Designing a minibinder for ester cyclase

The target is ester cyclase, with the sequence: MDTIEKNKQTVIAFIQAMFTQGDLSAADTYLAADFVDHDPPLGFGGRDGLRDAAATFRVAFPDWHSDLMFLVAENDLVVEQFVASGTHQGEVMGVPGDGRTVTLPGINIFRLRDGRIVERWGRLDELGLLRQLGLVPTPVEA

The starting binder is: SDEERLARTLEYIADPENVERMSDQERQMAIKVARYAAEGTDDPGLRALAARAYEVAVEVHERRQQ

Here is the predicted structure of the unmutated complex.
């Protein structure tokens, strides 16, 4: 398996383990010690930050999972377009879960070195997620 | 209701004891929530509460960054 294909499989395995299966050890397995997150989702950044985000999301959404839509790669970069989803059952910022389903579409760009993820850029619909949860105002048209 | 959930969240963040107990990453999320609420609501009461929540979250976060 060439390097590009190995990198694709690493990203797939990381996302599946971390954000669908809730295996927080995946941060140590797949992320380099010097991992840098250039676009921390909702303020959760770095290797410890991604671990904390996965754990926090799993408490709020025990069924959280990420569905891969597209995966492309070139050189040392892998781009993953996904839709994640879950059911709000655990408390978030003082608000208990009410059983609503939420989705989080996004794009991750990962750079790999020596079989480990060393960098991330991301564009996630964070505001949309917060609006679905009722944690920020929804625009109102009269 | 979503309006009740928003007010409850902002009241939670406006309490510095709650923000002190958050992780660094959770405080950054609280700052974003408060900012989005302050920018996105027309209700003067909720806007004032969001501004208070923002001040609390930023102050605690910055103090801990040293």
């Amino acid at each position: 398996m060439d390097t590009i294909e190995k990198n694709k499989q690493t990203v797939i395995a990381f996302i599946q383990a971390m954000f669908t299966q809730g295996d927080l050890s995946a941060a140590d397995t797949y992320l380099a010690a010097d991992f840098v997150d250039h676009d921390p989702p909702l303020g959760f950044g770095g290797r410890d930050g991604l671990r904390d985000a996965a754990a926090t999301f799993r408490v709020a959404f025990p069924d959280w999972h990420s569905d891969l839509m597209f995966l492309v790669a070139e050189n040392d970069l892998v781009v993953e377009q996904f839709v994640a989803s879950g059911t709000h059952q655990g408390e978030v910022m003082g608000v208990p879960g009410d059983g609503r389903t939420v989705t989080l579409p996004g794009i991750n760009i990962f750079r790999l070195r020596d079989g480990r993820i060393v960098e991330r850029w991301g564009r996630l619909d964070e505001l949309g997620l917060l609006r679905q949860l009722g944690l920020v105002p929804t625009p109102v048209e009269a | 209701s979503d309006e009740e959930r928003l007010a409850r969240t902002l009241e939670y963040i406006a309490d510095p004891e709650n923000v002190e107990r958050m992780s660094d990453q959770e405080r950054q999320m609280a700052i974003k929530v408060a900012r989005y609420a302050a920018e996105g609501t027309d209700d003067p009461g909720l806007r004032a509460l969001a501004a208070r929540a923002y001040e609390v979250a930023v102050e605690v976060h910055e103090r801990r960054q040293q």

All structures and binding changes described here are computed predictions, not measurements.

1. With isoleucine in place of Leu6 and phenylalanine in place of Tyr12, is the binder a weaker or stronger partner than the starting design, our first reference? Prediction: stronger, it appears. On the binder's first helix, Ile6 keeps leucine's packing against the target's Leu135, Val136 and Pro137 but loses a backbone hydrogen bond to Gly134. Phe12 covers the target's Met93 and Gly94 as tyrosine did, so the hydroxyl seems dispensable. The contacts do not explain the gain, and both edits enter the reference.

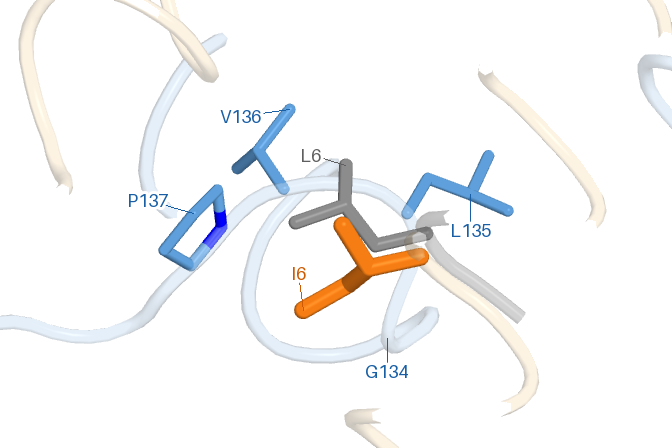
Isoleucine in place of Leu6 beside target residues Gly134 to Pro137, with the old side chain gray, the new one orange and the target blue. The close-ups each come from a single predicted structure, whose polar contacts are dashed; the text counts only contacts that most of the models share.

2. Is binding enhanced by leucine in place of Ile6 and aspartate in place of Glu26? Prediction: no, diminished. Leu6 retains the target's Leu135 and Pro137 but misses Val136. Position 26, on the binder's third helix, only grazes the target with either acid, while the binder's Arg8 loses its hold on the target's Gly94 and Val95. Either edit could be responsible, and neither is kept.

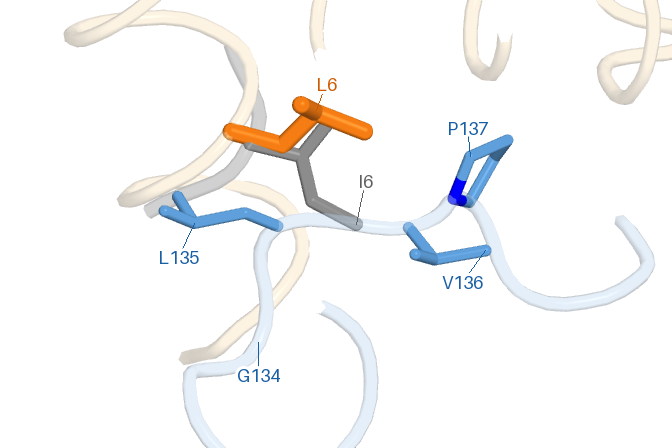
Leucine in place of Ile6, beside the target's Leu135, Val136 and Pro137.

3. Would a variant with tyrosine in place of Asp2 and tryptophan in place of Lys32 outcompete the reference? Prediction: no, it would plausibly lose by a wide margin. Asp2 forms a salt bridge with the target's Arg100, and Lys32 with its Glu126. The edits replace these charges with bulky rings, and no reliable binding arrangement emerges. Lost charge pairing or crowding could be the cause.

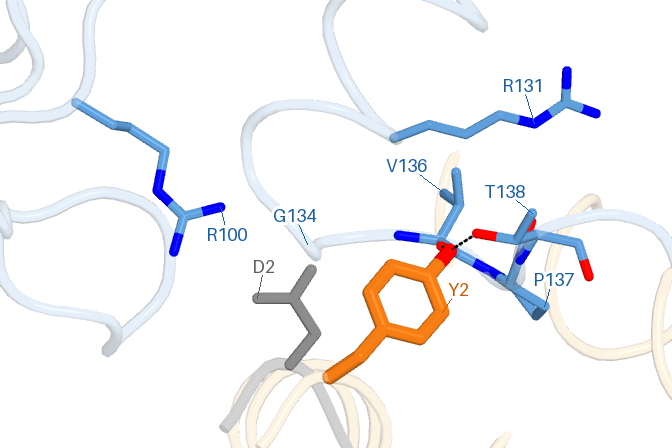
Tyrosine in place of Asp2, with the target's Arg100, Arg131 and Gly134.

4. Does arginine in place of Lys32 leave the target bound more firmly? Prediction: no, about as firmly. Arginine preserves the salt bridge to the target's Glu126 and the packing on Leu42, as suits another long, positive side chain. The binder's Tyr36 also comes against Glu126, to no evident benefit. Lysine stays.

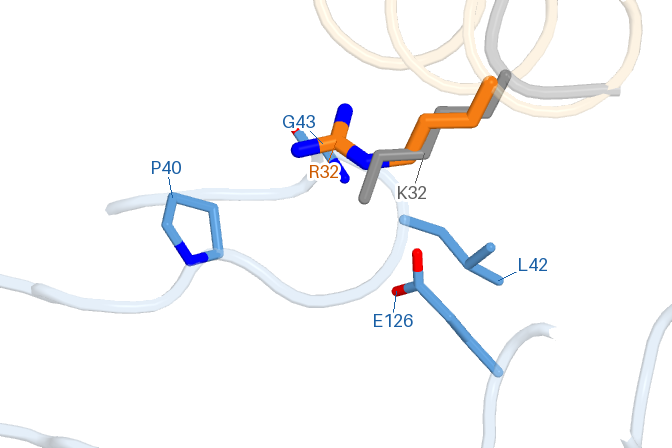
Arginine in place of Lys32, near the target's Leu42 and Glu126.

5. Do proline in place of Ile6 and arginine in place of Val33 make a weaker or stronger partner? Prediction: much weaker, it appears. Both original residues meet hydrophobic target surface, Ile6 at Leu135 to Pro137 and Val33 at Leu130 and Val136. The variant cannot be placed on the target with confidence. Proline may disrupt the first helix, and arginine may push a charge into a greasy patch, but their effects cannot be separated.

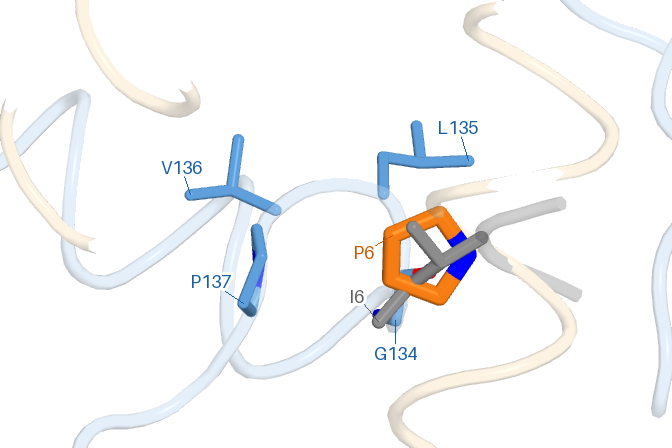
Proline in place of Ile6, beside the target's Gly134 to Pro137.

6. Is binding enhanced by isoleucine in place of Val33? Prediction: yes, enhanced. From the third helix, Ile33 meets the same target residues as valine, Leu130 and Val136, although the binder's Thr9 slips off the target's Met93. Isoleucine keeps valine's branch near the backbone and adds a carbon, which probably fills this hydrophobic space better. Ile33 joins the reference.

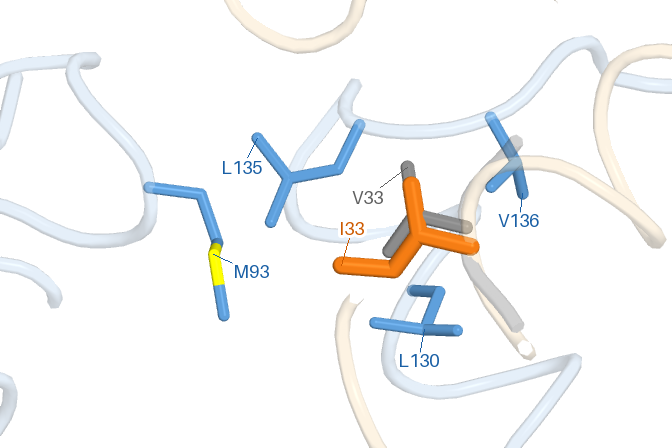
Isoleucine in place of Val33, among the target's Met93, Leu130, Leu135 and Val136.

7. With Ile33 present, would arginine in place of Lys32 outcompete the reference? Prediction: plausibly not; they look evenly matched. Either side chain lies against the target's Leu42 and pairs with Glu126. The larger neighbour does not alter the earlier result, so lysine remains.

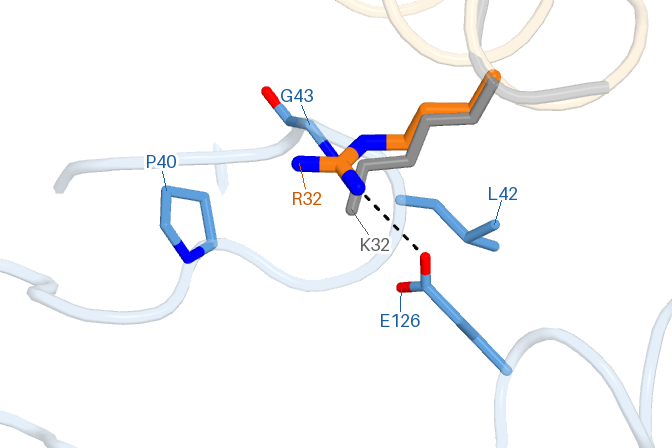
Arginine in place of Lys32, with the target's Pro40, Leu42, Gly43 and Glu126.

8. How does asparagine in place of Asp2 affect the hold on the target? Prediction: it is about as firm as before. The salt bridge to the target's Arg100 becomes a hydrogen bond, and packing on Gly134 persists. Elsewhere, the binder's Ile13 reaches the target's Met93, and its Gln25 reaches Asp52. A neutral polar group seems sufficient at position 2, but the reference keeps aspartate.

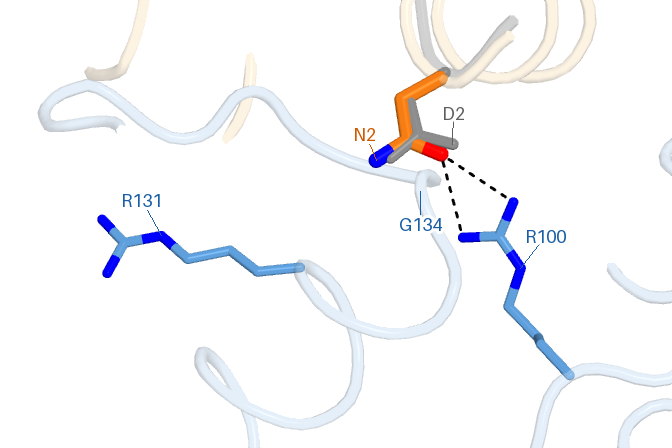
Asparagine in place of Asp2, near the target's Arg100, Arg131 and Gly134.

9. Is the variant with arginine in place of Glu26 and serine in place of Lys32 a weaker or stronger partner? Prediction: weaker, it appears. Glu26 rests on the target's Phe44, which Arg26 only brushes. Ser32 loses both the target's Leu42 and the salt bridge to Glu126, and hydrogen bonds from the binder's Gln28 and Tyr36 vanish too. Shortening and neutralising position 32 is a likely cost, though Arg26 may contribute.

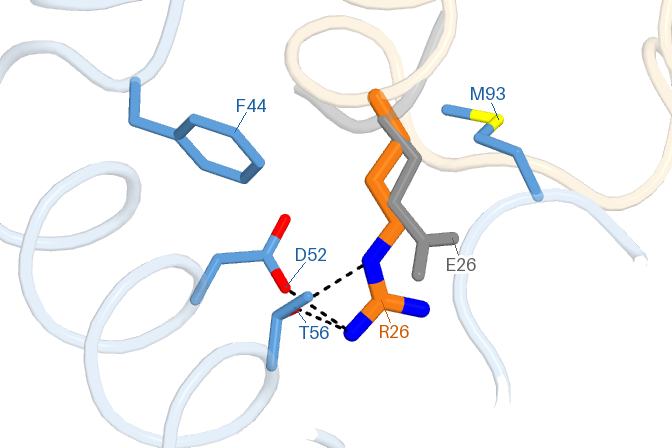
Arginine in place of Glu26, near the target's Phe44, Asp52, Thr56 and Met93.

10. Is binding enhanced by leucine in place of Ile33? Prediction: no, diminished. Leucine trades the target's Leu130 and Val136 for Met93 and Leu135, and the binder's Gln28 loses its hydrogen bond to the backbone of the target's Gly43. Since the two side chains are isomers, shape probably matters here: branching close to the backbone seems to suit the site. Ile33 stays.

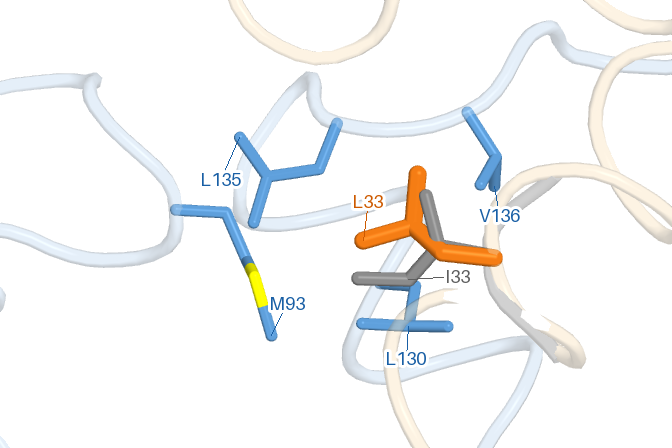
Leucine in place of Ile33, among the target's Met93, Leu130, Leu135 and Val136.

11. Would asparagine in place of Phe12 and histidine in place of Gln25 let the binder outcompete the reference? Prediction: plausibly not; they look evenly matched. Asn12 exchanges ring packing on the target's Met93 and Gly94 for a hydrogen bond to the Met93 backbone. His25, on the third helix, keeps the target's Phe44 and Gly49 and adds a hydrogen bond to Asp52. Gains and losses may cancel, and neither edit is adopted.

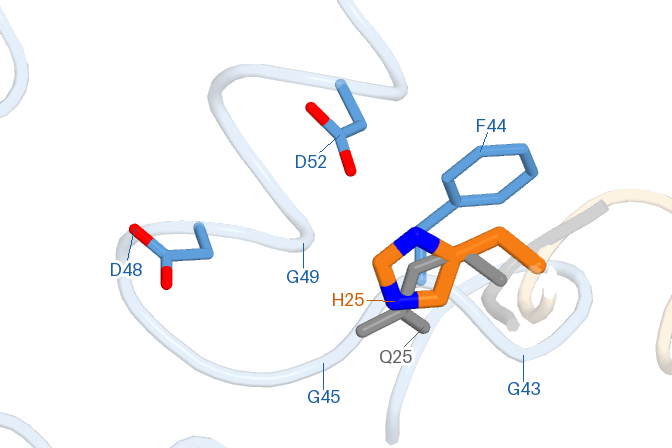
Histidine in place of Gln25, near the target's Phe44, Gly49 and Asp52.

12. Is the target held more firmly with isoleucine in place of Ala30 and phenylalanine in place of Ala37? Prediction: no, far less firmly. These third-helix alanines sit against the target's Met93 and Pro137, respectively. With both enlarged, the model finds no dependable way to seat the binder. At least one site probably lacks room, even for a hydrophobic group.

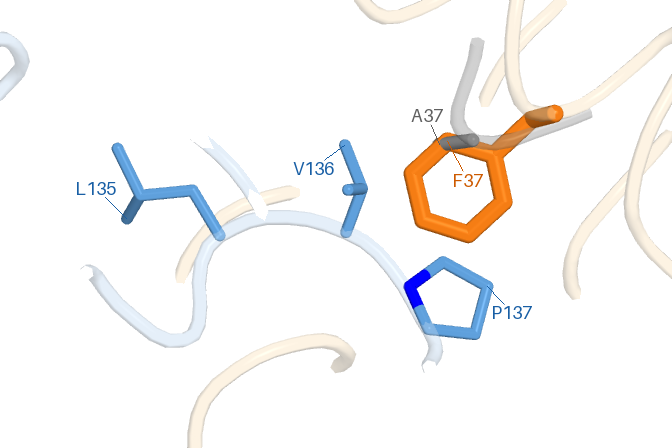
Phenylalanine in place of Ala37, beside the target's Leu135, Val136 and Pro137.

13. Do valine in place of Gln25 and isoleucine in place of Tyr36 give a weaker or stronger partner? Prediction: apparently neither. Val25 moves from the target's Phe44 and Gly49 to Leu42, Asp52, Ala53 and Thr56. Ile36 retains the target's Leu127 and Val136 but gives up Leu130 and tyrosine's hydrogen bond to Glu126. New packing may offset these losses, and the reference stands.

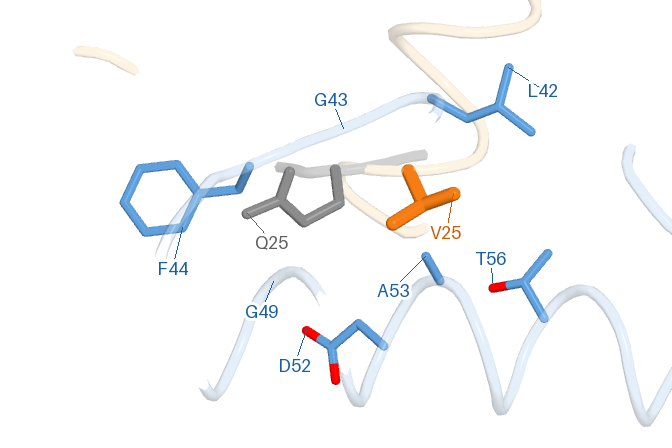
Valine in place of Gln25, near the target's Leu42, Asp52, Ala53 and Thr56.

14. Is binding enhanced by tyrosine in place of Arg8 and tryptophan in place of Thr9? Prediction: no, greatly diminished. Arg8 hydrogen-bonds to the backbone of the target's Gly94 and lies along Val95 and Pro96, whereas Tyr8 merely skims Gly94. Trp9 reaches the target's Met93 more fully than threonine, but the binder's Phe12 loses Met93 and Gly94. The new rings may prevent the first helix from settling against this loop.

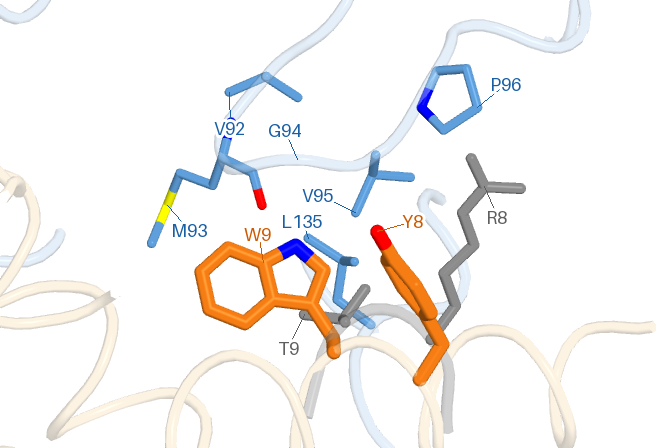
Tyrosine in place of Arg8 and tryptophan in place of Thr9, along the target's Val92 to Pro96.

15. Would the variant with aspartate in place of Phe12 and threonine in place of Gln25 outcompete the reference? Prediction: no, it would plausibly lose. Thr25 touches the target's Leu42, Phe44 and Thr56, but Asp12 makes no lasting contact, and the binder's Arg8 loses the target's Gly94 and Val95. Unlike asparagine, aspartate cannot donate a hydrogen bond to a backbone carbonyl. That may explain the decline, although Thr25 cannot be ruled out.

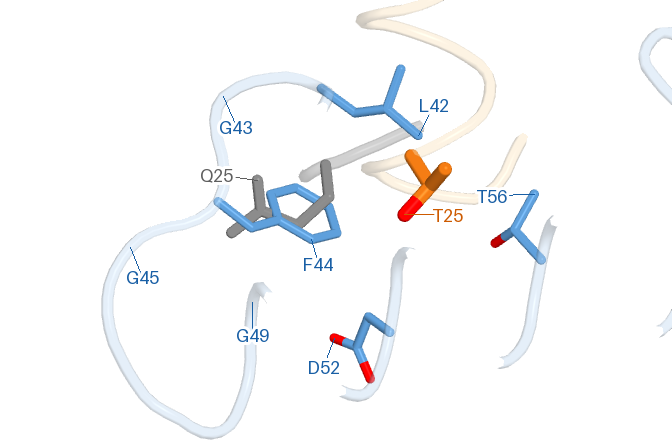
Threonine in place of Gln25, near the target's Leu42, Phe44 and Thr56.

16. Do serine in place of Thr9 and glycine in place of Gln25 leave the target bound more firmly? Prediction: yes, more firmly. Ser9, like threonine, only grazes the target's Met93, Val95 and Leu135, and Gly25 gives up glutamine's packing on Phe44 and Gly49. The binder's Ile13 gains the target's Met93, while its Tyr36 loses the hydrogen bond to Glu126. Less bulk may allow closer seating, but the contacts offer no clear explanation. Both edits enter the reference.

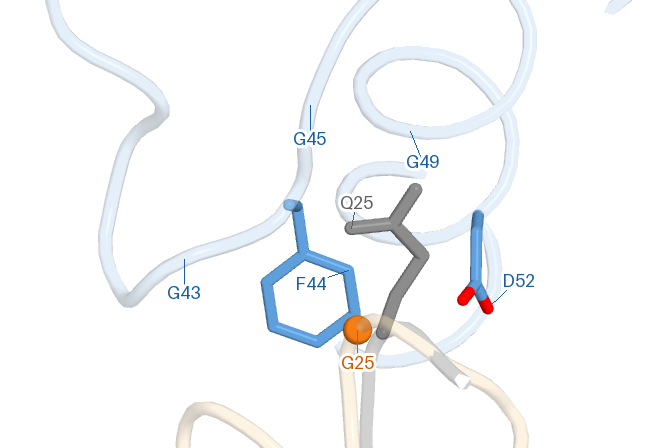
Glycine in place of Gln25, near the target's Gly43, Phe44, Gly49 and Asp52.

17. Does alanine in place of Gly40 make a weaker or stronger partner? Prediction: apparently neither. At the end of the third helix, the added methyl turns a glancing contact with the target's Pro137 into packing, while the binder's Ile33 loses the target's Val136. The exchange seems to bring no net benefit, so glycine stays.

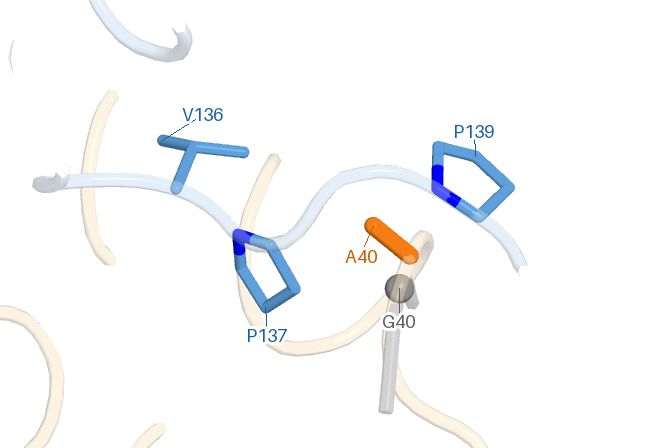
Alanine in place of Gly40, near the target's Val136, Pro137 and Pro139.

The best design is variant 16, which carries Ile6, Ser9, Phe12, Gly25 and Ile33. It is predicted to bind far better than the starting design, with a confidently modelled interface.

Its sequence is: SDEERIARSLEFIADPENVERMSDGERQMAIKIARYAAEGTDDPGLRALAARAYEVAVEVHERRQQ

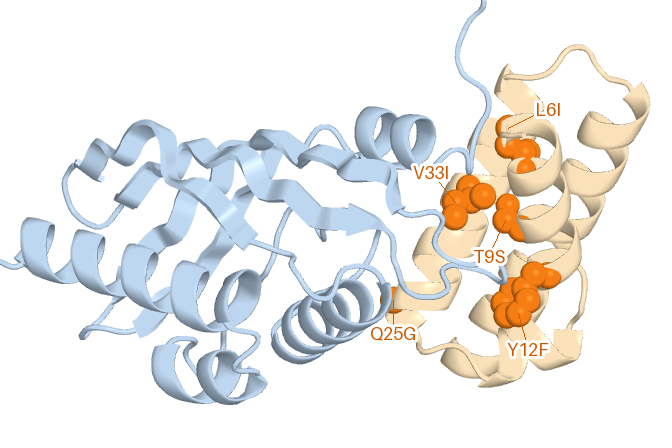
The final complex, with the target pale blue, the binder pale orange and the side chains that differ from the start as orange spheres.

The predictions favor well-fitted hydrophobic side chains against the target's Met93, Leu130 and Leu135 to Pro137. The clearest preference is at binder position 33, where isoleucine beats both valine and leucine. Ile6 and Phe12 are favored as a pair, and Ile13, Met29 and Tyr36 extend the hydrophobic face.

Around that face, the predictions favor keeping the polar anchors. Position 32 suits lysine or arginine opposite the target's Glu126, and position 2 suits aspartate or asparagine opposite its Arg100. The binder's Arg8 holds the backbone of the target's Gly94. Its Arg5, never edited, bonds to the target's His88 and Asp98 and the backbones of Pro96 and Leu133.

Small residues are favored jointly at binder positions 9 and 25, as are the existing alanines at 30 and 37. The predictions warn against added bulk at 30 and 37 and against aromatic rings at 8 and 9 or at 2 and 32. They also disfavor proline at 6, charge at 12 or 33, serine at 32, and aspartate or arginine at 26. All these warnings come from paired edits, so each individual residue's share remains uncertain.